The target was a RidA family protein from Comamonadaceae.

Target sequence: MFVSGATAGTAAPYDTAQQTRIVFDKILARLAEHGATRDDIRKLTVFLTDIREYALFSEVRNQLFADSPAPPASSAVEARLGSASVRVEIEAIAVRLGG

Starting antibody Fv (VH and VL, each numbered sequentially): VH: EVKLEESGGGLVQPGGSMKLSCAASGFDISGVDLDWVRQSPEKGLEWVAEIEVLSNGYAIHYAESVKGRFTVSRDDSKSSVYLQMNSLRAEDTGIYYCSGGVFDYWGQGTLVTVSA VL: QVVLTQSPGIMSASPGEKVTITCSASSSVFSMYWFQQKPGTSPKLWIYSTSYLASGVPARFRGSGSGTSYSLTISRMEAEDAATYYCQQFLSLPLTFGGGTKLEIK

Structure prediction before any mutation:
């Protein structure tokens, strides 16, 4: 199961941490439509407009998965994203066991 | 300064058509998901449609009550989002808002009245 | 469709009183958003992702909850807090709002 690249989609001057919180809300919403949860996520691919802001992303990720028995693998890279206001884009791969 | 401004509302007969516009200024709309939300005394706030950013493939979603009758579109070169409303019904009456992001920006609304 | 039920529908509070508005979801959601609306104006984002205050929102506001039960709390009511408050989930289509809670100042 893939959640395609998600951004906050906001015009507000939110920093990378705030945008990451919104992006995770969107990812979790898409997973929930398919009966999946954060614990079904196996891989995150993260695009940052500025890699020096990695800690702003990673702090939010770490909070979300703090009590997870199997947090996902994640990769973060710097990229030009589709709009000047976008600081982060995240793709997720989830596997629903019981399938 | 981020601003959204709706226009195009008014009085229309049942079965008629109307096109709403939402003009954005102060930001690049290409990075913003945009939604139409309507408000009436009977139903309160009711989500109508969403058009997502290009990085999400311009994905479009509709409320079931308007699917097949309403079409949302965007023109990033004009900083605008549109709602084409066809086969209008009395229950479509309300104030129509354009909203951006996770509903962190709202326009002032434009009134649509569907009445014989 | 996730139905959001707000309680109470209308209430009054004196300046300085603690106010709690609740939002109950018909099925579990993982976050809740809150909006303030005053007569003649559009809604304003007030609390996002359950507990985070939107820009410019006074610190006397607090959001909390999980699963099917969420709340907005004002630690000490001010006259300017009189408004209608809506909860909203955008995590499951169709996106839905609560029916609103009209908060009046005594």
């Amino acid at each position: 199961m893939f959640v395609s690249g998600a951004t906050a989609g906001t015009a507000a001057p939110y920093d990378t941490a705030q945008q990451t919180r919104i992006v995770f809300d969107k990812i979790l919403a898409r997973l929930a439509e398919h009966g999946a949860t954060r614990d079904d996520i196996r891989k995150l691919t993260v695009f940052l407009t500025d890699i020096r802001e990695y800690a702003l992303f990673s702090e939010v990720r770490n909070q979300l998965f703090a009590d997870s028995p199997a947090p996902p693998a994640s990769s973060a890279v710097e990229a030009r994203l589709g709009s000047a206001s976008v600081r982060v884009e995240i793709e997720a791969i989830a596997v629903r066991l019981g399938g | 300064e981020v601003k959204l401004e709706e226009s195009g509302g008014g009085l229309v007969q049942p079965g008629g058509s109307m096109k709403l516009s939402c003009a954005a200024s102060g930001f690049d709309i290409s990075g913003v998901d945009l939604d139409w939300v309507r408000q009436s005394p009977e139903k309160g706030l009711e989500w109508v449609a969403e058009i997502e950013v290009l990085s999400n493939g311009y994905a479009i979603h509709y409320a079931e009550s308007v699917k097949g009758r309403f079409t949302v579109s965007r023109d990033d070169s004009k900083s605008s989002v549109y709602l084409q409303m066809n086969s209008l019904r009395a229950e479509d009456t309300g104030i129509y808002y354009c909203s951006g992001g996770v509903f962190d920006y709202w326009g002032q609304g434009t009134l649509v009245t569907v009445s014989a | 469709q996730v139905v959001l039920t707000q309680s109470p529908g209308i209430m009054s509070a004196s300046p300085g009183e603690k106010v709690t508005i609740t939002c109950s979801a018909s099925s579990s959601v993982f976050s809740m958003y809150w909006f303030q609306q005053k007569p003649g104006t559009s809604p304003k984002l007030w609390i996002y992702s359950t507990s985070y205050l939107a820009s410019g929102v006074p610190a006397r506001f607090r959001g909390s909850g999980s699963g099917t039960s969420y709340s907005l709390t004002i630690s000490r009511m001010e006259a300017e807090d009189a408004a209608t408050y809506y909860c909203q989930q955008f995590l499951s289509l169709p996106l839905t709002f609560g029916g609103g809670t009209k908060l009046e100042i005594k």

All structures and binding effects here were computed, not measured.

In the first mutant, VH F27I, the predicted interaction with the target was essentially unaffected. Isoleucine lay against target Ala11 as phenylalanine had, so that small contact apparently needed no ring. VH Tyr105 gained a hydrogen bond to the backbone of target Ala12, while VH Asp33 lost its backbone bond to target Gly9. The starting design remained the baseline.

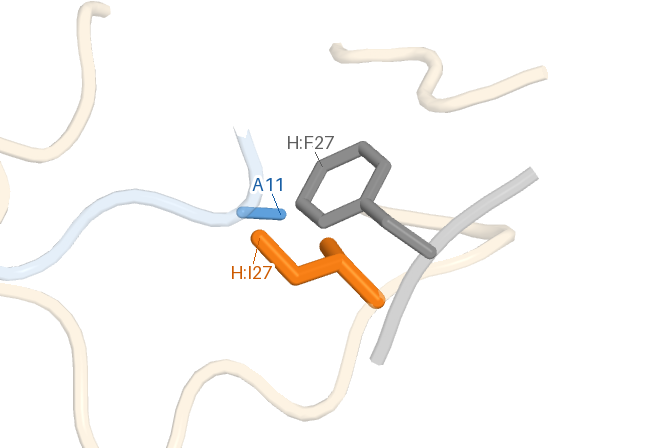
VH F27I beside target Ala11, with the old side chain gray, the new one orange and the target blue. Each close-up shows one of several predicted models, with close polar atoms joined by dashes; the description keeps to bonds found in a majority of the models.

VH F27V likely left complex formation about the same in the model, and was not kept. The pose shifted, and valine met target Thr10 instead of Ala11. VH Asn56 gained a hydrogen bond to target Ser4, but the backbone bond to target Gly9 was again lost, so the changes may have cancelled.

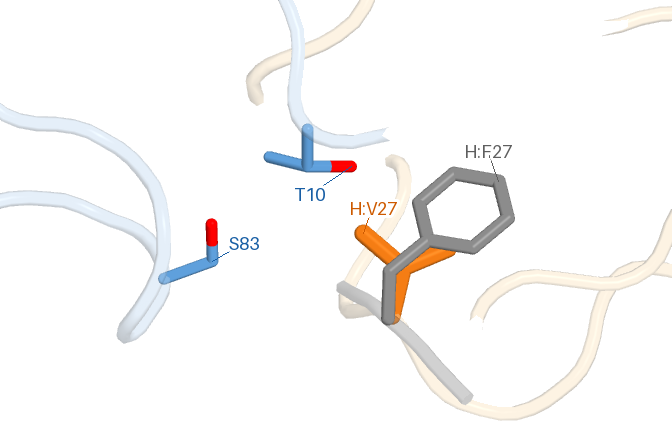
VH F27V with target Thr10 and Ser83, the old binder laid onto the new pose.

VH S30N + VH S55T + VL F30Y was predicted to leave binding roughly unchanged, so the baseline stood. Both VH positions gave up marginal contacts as the pose moved. VL Tyr30 kept the phenylalanine's contact with target Leu28 but not with Ala29.

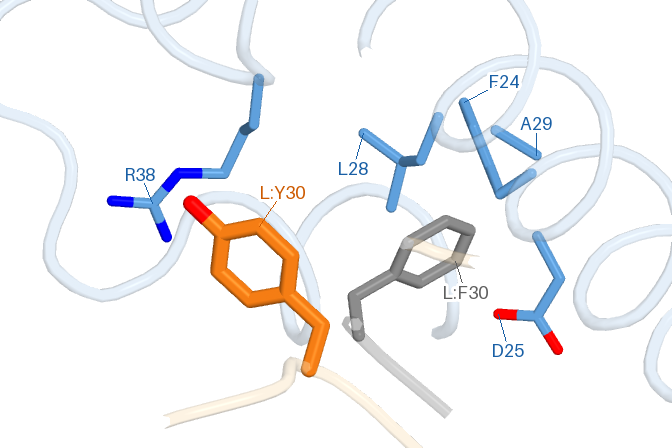
VL F30Y near target Phe24, Asp25, Leu28 and Ala29.

If tested, VH G31E + VH D104E + VL L91S was expected to come out far ahead of the baseline. VL Leu91 had simply rested on target Ala29, whereas serine hydrogen-bonded to target Asp25 and paired its backbone with that of Ala29. A small hydroxyl group suits a carboxylate and may have let the loop approach more closely.

VH Glu31 only grazed the target, and VH Glu104 lost the aspartate's hydrogen bond to target Thr10. Elsewhere, VH Glu52 gained a salt bridge to target Lys26 and VH Asn56 bonded to the backbone of target Thr7, while VH Phe27 and VH Tyr105 left target Ala11. No swap could be credited alone, and all three entered the new baseline.

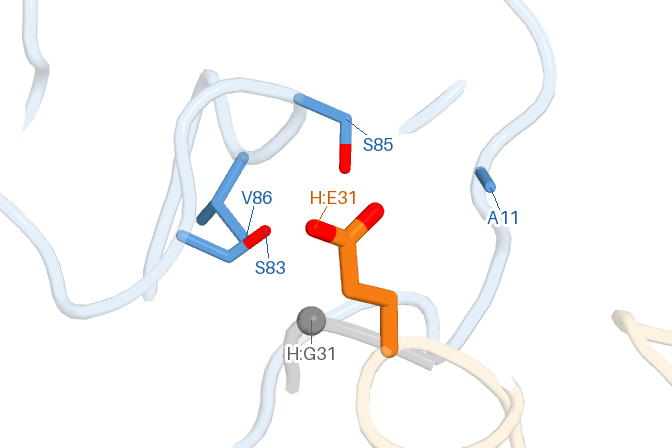
VH G31E near target Ala11, Ser83, Ser85 and Val86.

With VH V32T, the modelled interaction was disfavored, and the swap was dropped. Valine had touched target Thr10 and Ala11, but threonine kept only Ala11. The two side chains are similar in shape, so trading a methyl for a hydroxyl probably cost useful nonpolar contact.

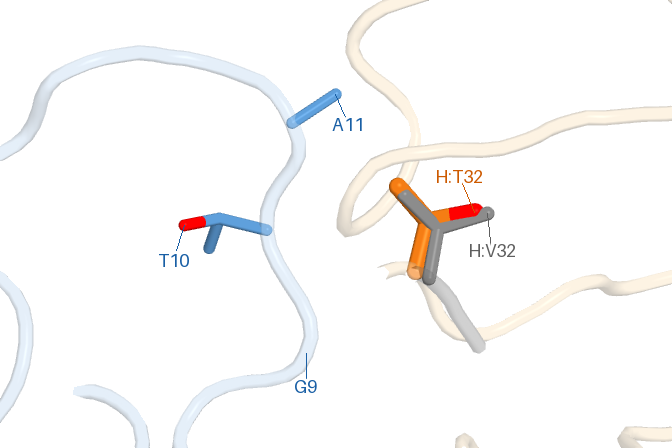
VH V32T beside target Gly9, Thr10 and Ala11.

VL F90L likely favored complex formation, according to the prediction, and joined the baseline. Phenylalanine had pressed against target Asp25 and Lys26, while leucine touched only Asp25. A lost contact did not itself explain the gain, though a smaller side chain may have fitted more comfortably beside these charged residues.

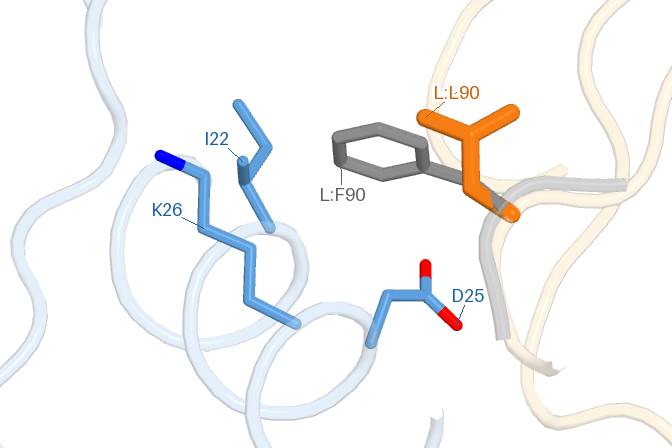
VL F90L beside target Ile22, Asp25 and Lys26.

VH D33Y + VH E52D + VL F30Q was predicted to weaken binding greatly and was rejected. The model could not place this mutant reliably, leaving only the old contacts as clues. VH Asp33 had formed a salt bridge with target Lys26, and VH Glu52 with target Lys26 and Arg30. VL Phe30 had nestled against a patch including target Phe24, Leu28, Val60 and Leu64. Removing one acid, shortening another and making the ring position polar could each have hurt.

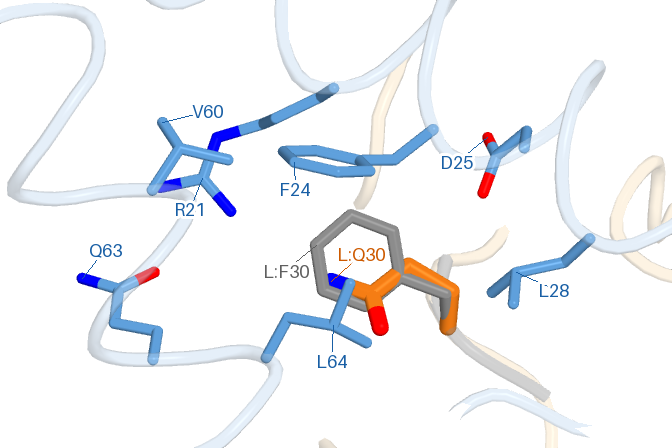
VL F30Q with target Phe24, Leu28, Val60, Leu64 and their neighbors.

VL Y52K was expected to finish level with the baseline and was not adopted. Tyrosine had leaned on target Gln18 and Arg21, whereas lysine hardly reached Gln18. VL Ser49 took over from VL Tyr48 in hydrogen-bonding to that glutamine. The ring at this position appeared dispensable.

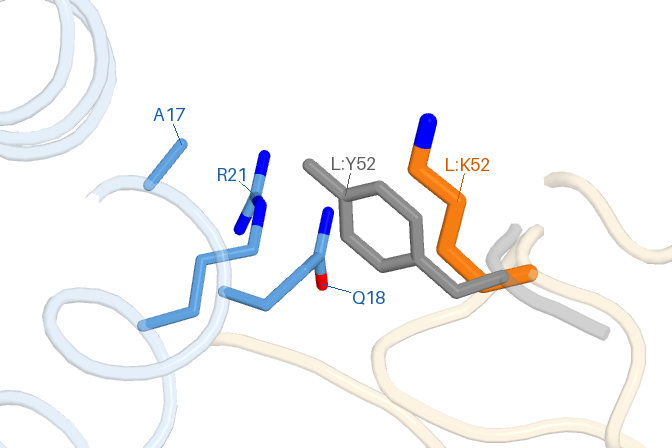
VL Y52K near target Ala17, Gln18 and Arg21.

Under VH N56D, the computed interaction was about the same, so asparagine stayed. Aspartate preserved the hydrogen bonds to target Thr7, touched target Ala6 and added a salt bridge to target Lys26. That lysine already had acidic partners, so another may barely have repaid the cost of shedding water.

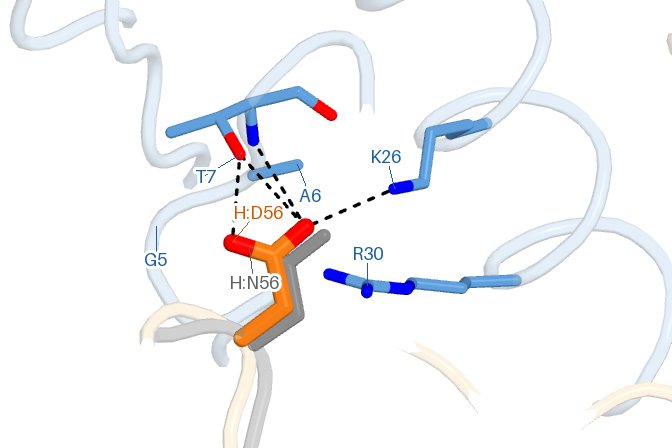
VH N56D with target Ala6, Thr7, Lys26 and Arg30.

VL F30M likely disfavored complex formation, by a large predicted margin, and was discarded. Methionine still met target Arg21, Phe24, Asp25 and Leu28 but no longer reached Val60 or Leu64. As a lone swap, it suggested that this helical surface needed a broad, rigid ring to span it, and that a flexible hydrophobic chain was not enough.

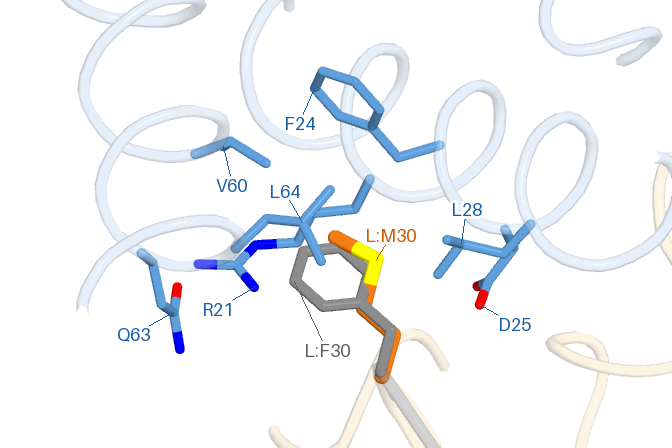
VL F30M with target Arg21, Phe24, Leu28, Val60 and Leu64.

VL F30M + VL S31V + VL L90R sharply weakened predicted binding and was also discarded. Methionine now touched only target Arg21 and Phe24. Valine could not replace the serine's hydrogen bond to target Asp25, and arginine merely brushed that aspartate despite its opposite charge. VL F30M had caused a large loss alone, so the cost of the other swaps was unclear.

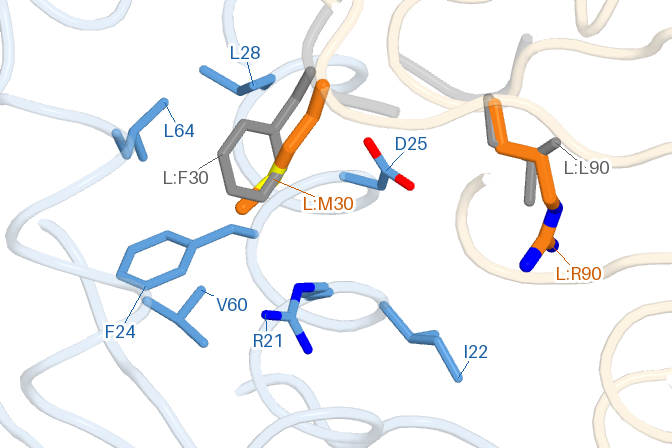
VL F30M + VL L90R near target Arg21, Phe24, Asp25 and Leu28.

If tested, VL Y48W was expected to come out ahead of the baseline, and it was carried forward. This framework tyrosine had lain against target Tyr14 and Gln18, hydrogen-bonding to the latter. Tryptophan gave up the bond but kept both neighbors and extended to target Ile22, while VL Ser49 gained a hydrogen bond to target Arg21. The larger ring plausibly helped by covering more nonpolar surface.

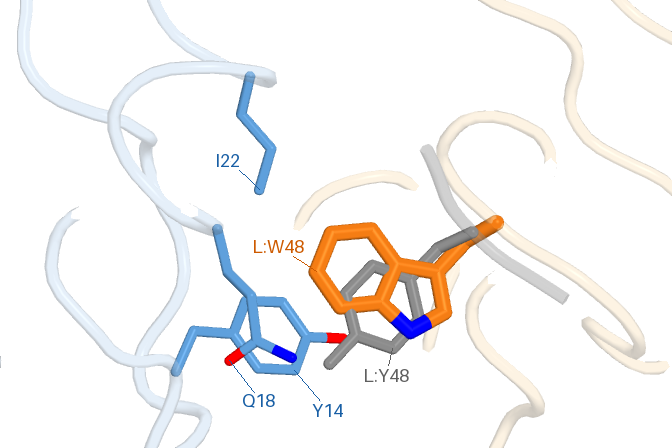
VL Y48W with target Tyr14, Gln18 and Ile22.

With VH E52D + VH N56E + VL L93S, the predicted interaction hardly changed, and the baseline held. The shorter VH Asp52 kept its salt bridge to target Arg30 but lost Lys26, while VH Glu56 paired with both. VL Ser93 added a hydrogen bond to target Glu33. The acids seemed able to share out the work differently, with no net benefit from the added polar contacts.

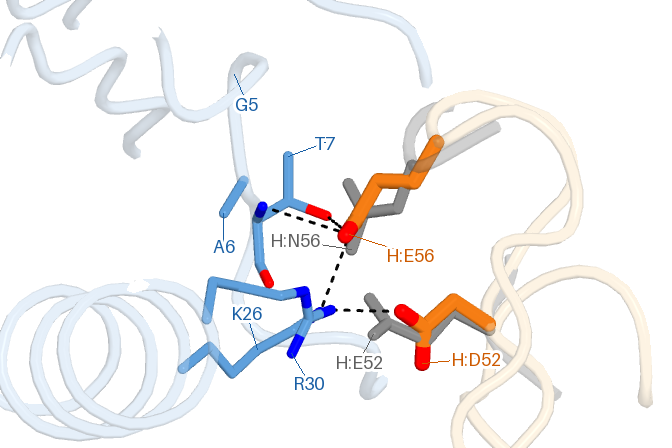
VH E52D + VH N56E near target Thr7, Lys26 and Arg30.

VH E31G + VH N56E + VL W48Y likely disfavored complex formation in the model and was dropped. VH Gly31 remained peripheral. VH Glu56 formed a salt bridge to target Arg30 but lost the hydrogen bonds to target Thr7, and VL Tyr48 fell short of target Ile22. Undoing the tryptophan probably contributed, given its earlier effect alone.

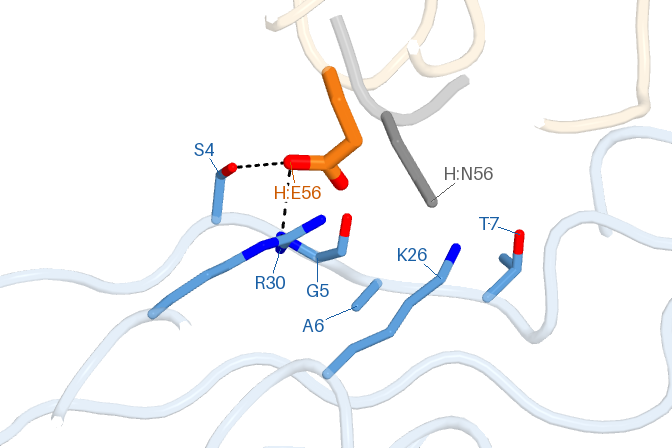
VH N56E near target Ala6, Thr7, Lys26 and Arg30.

VH G101R + VL L90F + VL S91P was computed to weaken binding severely and was rejected. No dependable structure emerged, so any explanation was tentative. Proline lacks the hydroxyl suited to target Asp25 and constrains a backbone that had bonded to target Ala29. Arginine added bulk near target Gly9 and Thr10, and phenylalanine reversed an earlier gain.

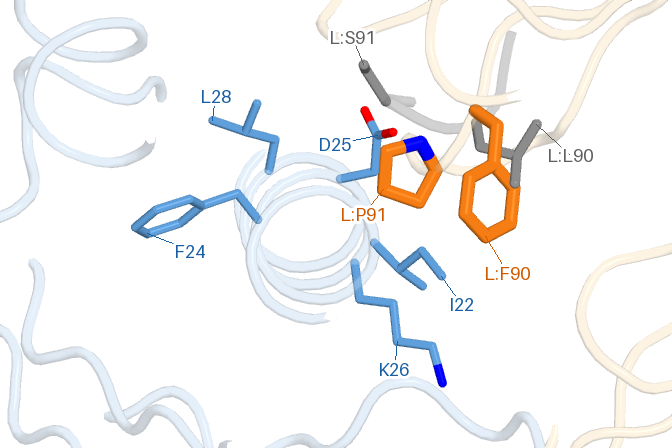
VL L90F + VL S91P laid onto the earlier pose, with target Phe24, Asp25, Lys26 and Leu28.

VH G101A was expected to come out even with the baseline and was not kept. Glycine had skimmed target Gly9 and Thr10, and alanine settled against Thr10. There was apparently room for a methyl group, but little reward for it.

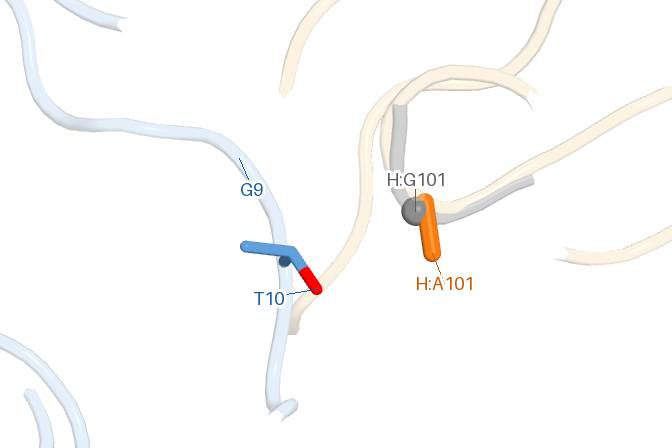
VH G101A beside target Gly9 and Thr10.

Under VH E31K + VL F30L + VL L90F, the modelled interaction was strongly disfavored, and the baseline stayed. VH Lys31 met target Ser83, and VL Phe90 again touched target Lys26. VL Leu30 lost target Arg21, Val60, Gln63 and Leu64. That retreat resembled the methionine mutant's, although the cost could not be divided among the swaps.

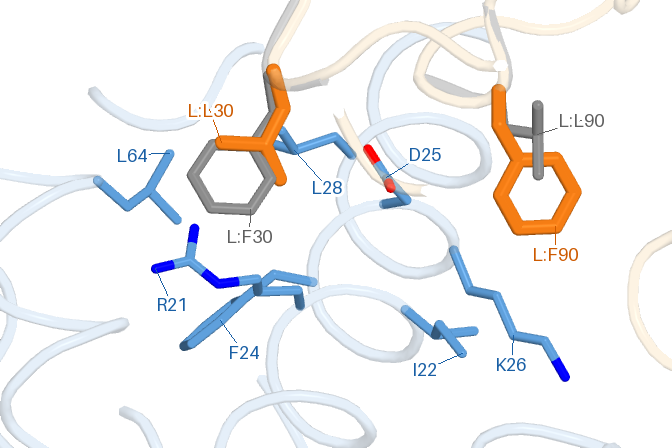
VL F30L + VL L90F with target Phe24, Asp25, Lys26, Leu28 and Leu64.

VH N56S left predicted binding about unchanged and was not adopted. Serine kept the hydrogen bond to the backbone of target Thr7 but lost the one to its side chain, along with the contact to target Ala6. VH Val32 regained target Ala11, which may have compensated.

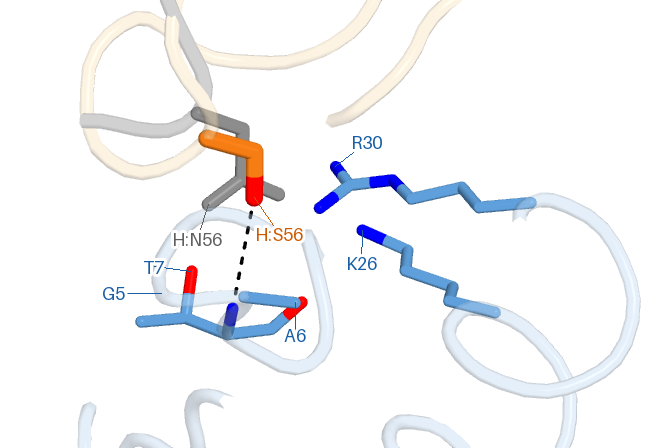
VH N56S near target Gly5, Ala6 and Thr7.

The best design overall carried VH G31E + VH D104E + VL Y48W + VL F90L + VL L91S. It had a confidently modelled interface and was predicted to bind far better than the start.

Final sequence: VH: EVKLEESGGGLVQPGGSMKLSCAASGFDISEVDLDWVRQSPEKGLEWVAEIEVLSNGYAIHYAESVKGRFTVSRDDSKSSVYLQMNSLRAEDTGIYYCSGGVFEYWGQGTLVTVSA VL: QVVLTQSPGIMSASPGEKVTITCSASSSVFSMYWFQQKPGTSPKLWIWSTSYLASGVPARFRGSGSGTSYSLTISRMEAEDAATYYCQQLSSLPLTFGGGTKLEIK

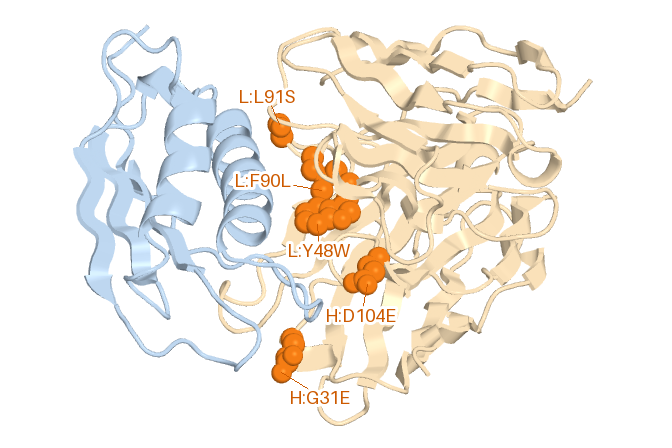
The final complex, with the target pale blue, the binder pale orange and the side chains changed from the start as orange spheres.

On the target's helices, the predictions favored phenylalanine at VL 30 to span target Phe24, Leu28, Val60 and Leu64, and tryptophan at VL 48 to cover target Tyr14, Gln18 and Ile22. Around target Asp25 they favored leucine over phenylalanine at VL 90, with hydrogen-bonding serines at VL 31 and VL 91, though neither serine was examined alone. On the VH side, they favored valine at VH 32 against the loop around target Thr10. Acids at VH 33 and VH 52 met target Lys26 and Arg30, and a polar residue at VH 56 bonded to target Thr7.

The clearest things to avoid were methionine at VL 30 and threonine at VH 32. Every mutant without an aromatic ring at VL 30 was predicted to fare far worse, and VH Tyr33, VH Arg101, VL Arg90 and VL Pro91 were suspect, though seen only in combinations. Extra salt bridges from VH 56 and the swaps tried at VH 27 and VL 52 brought no predicted gain.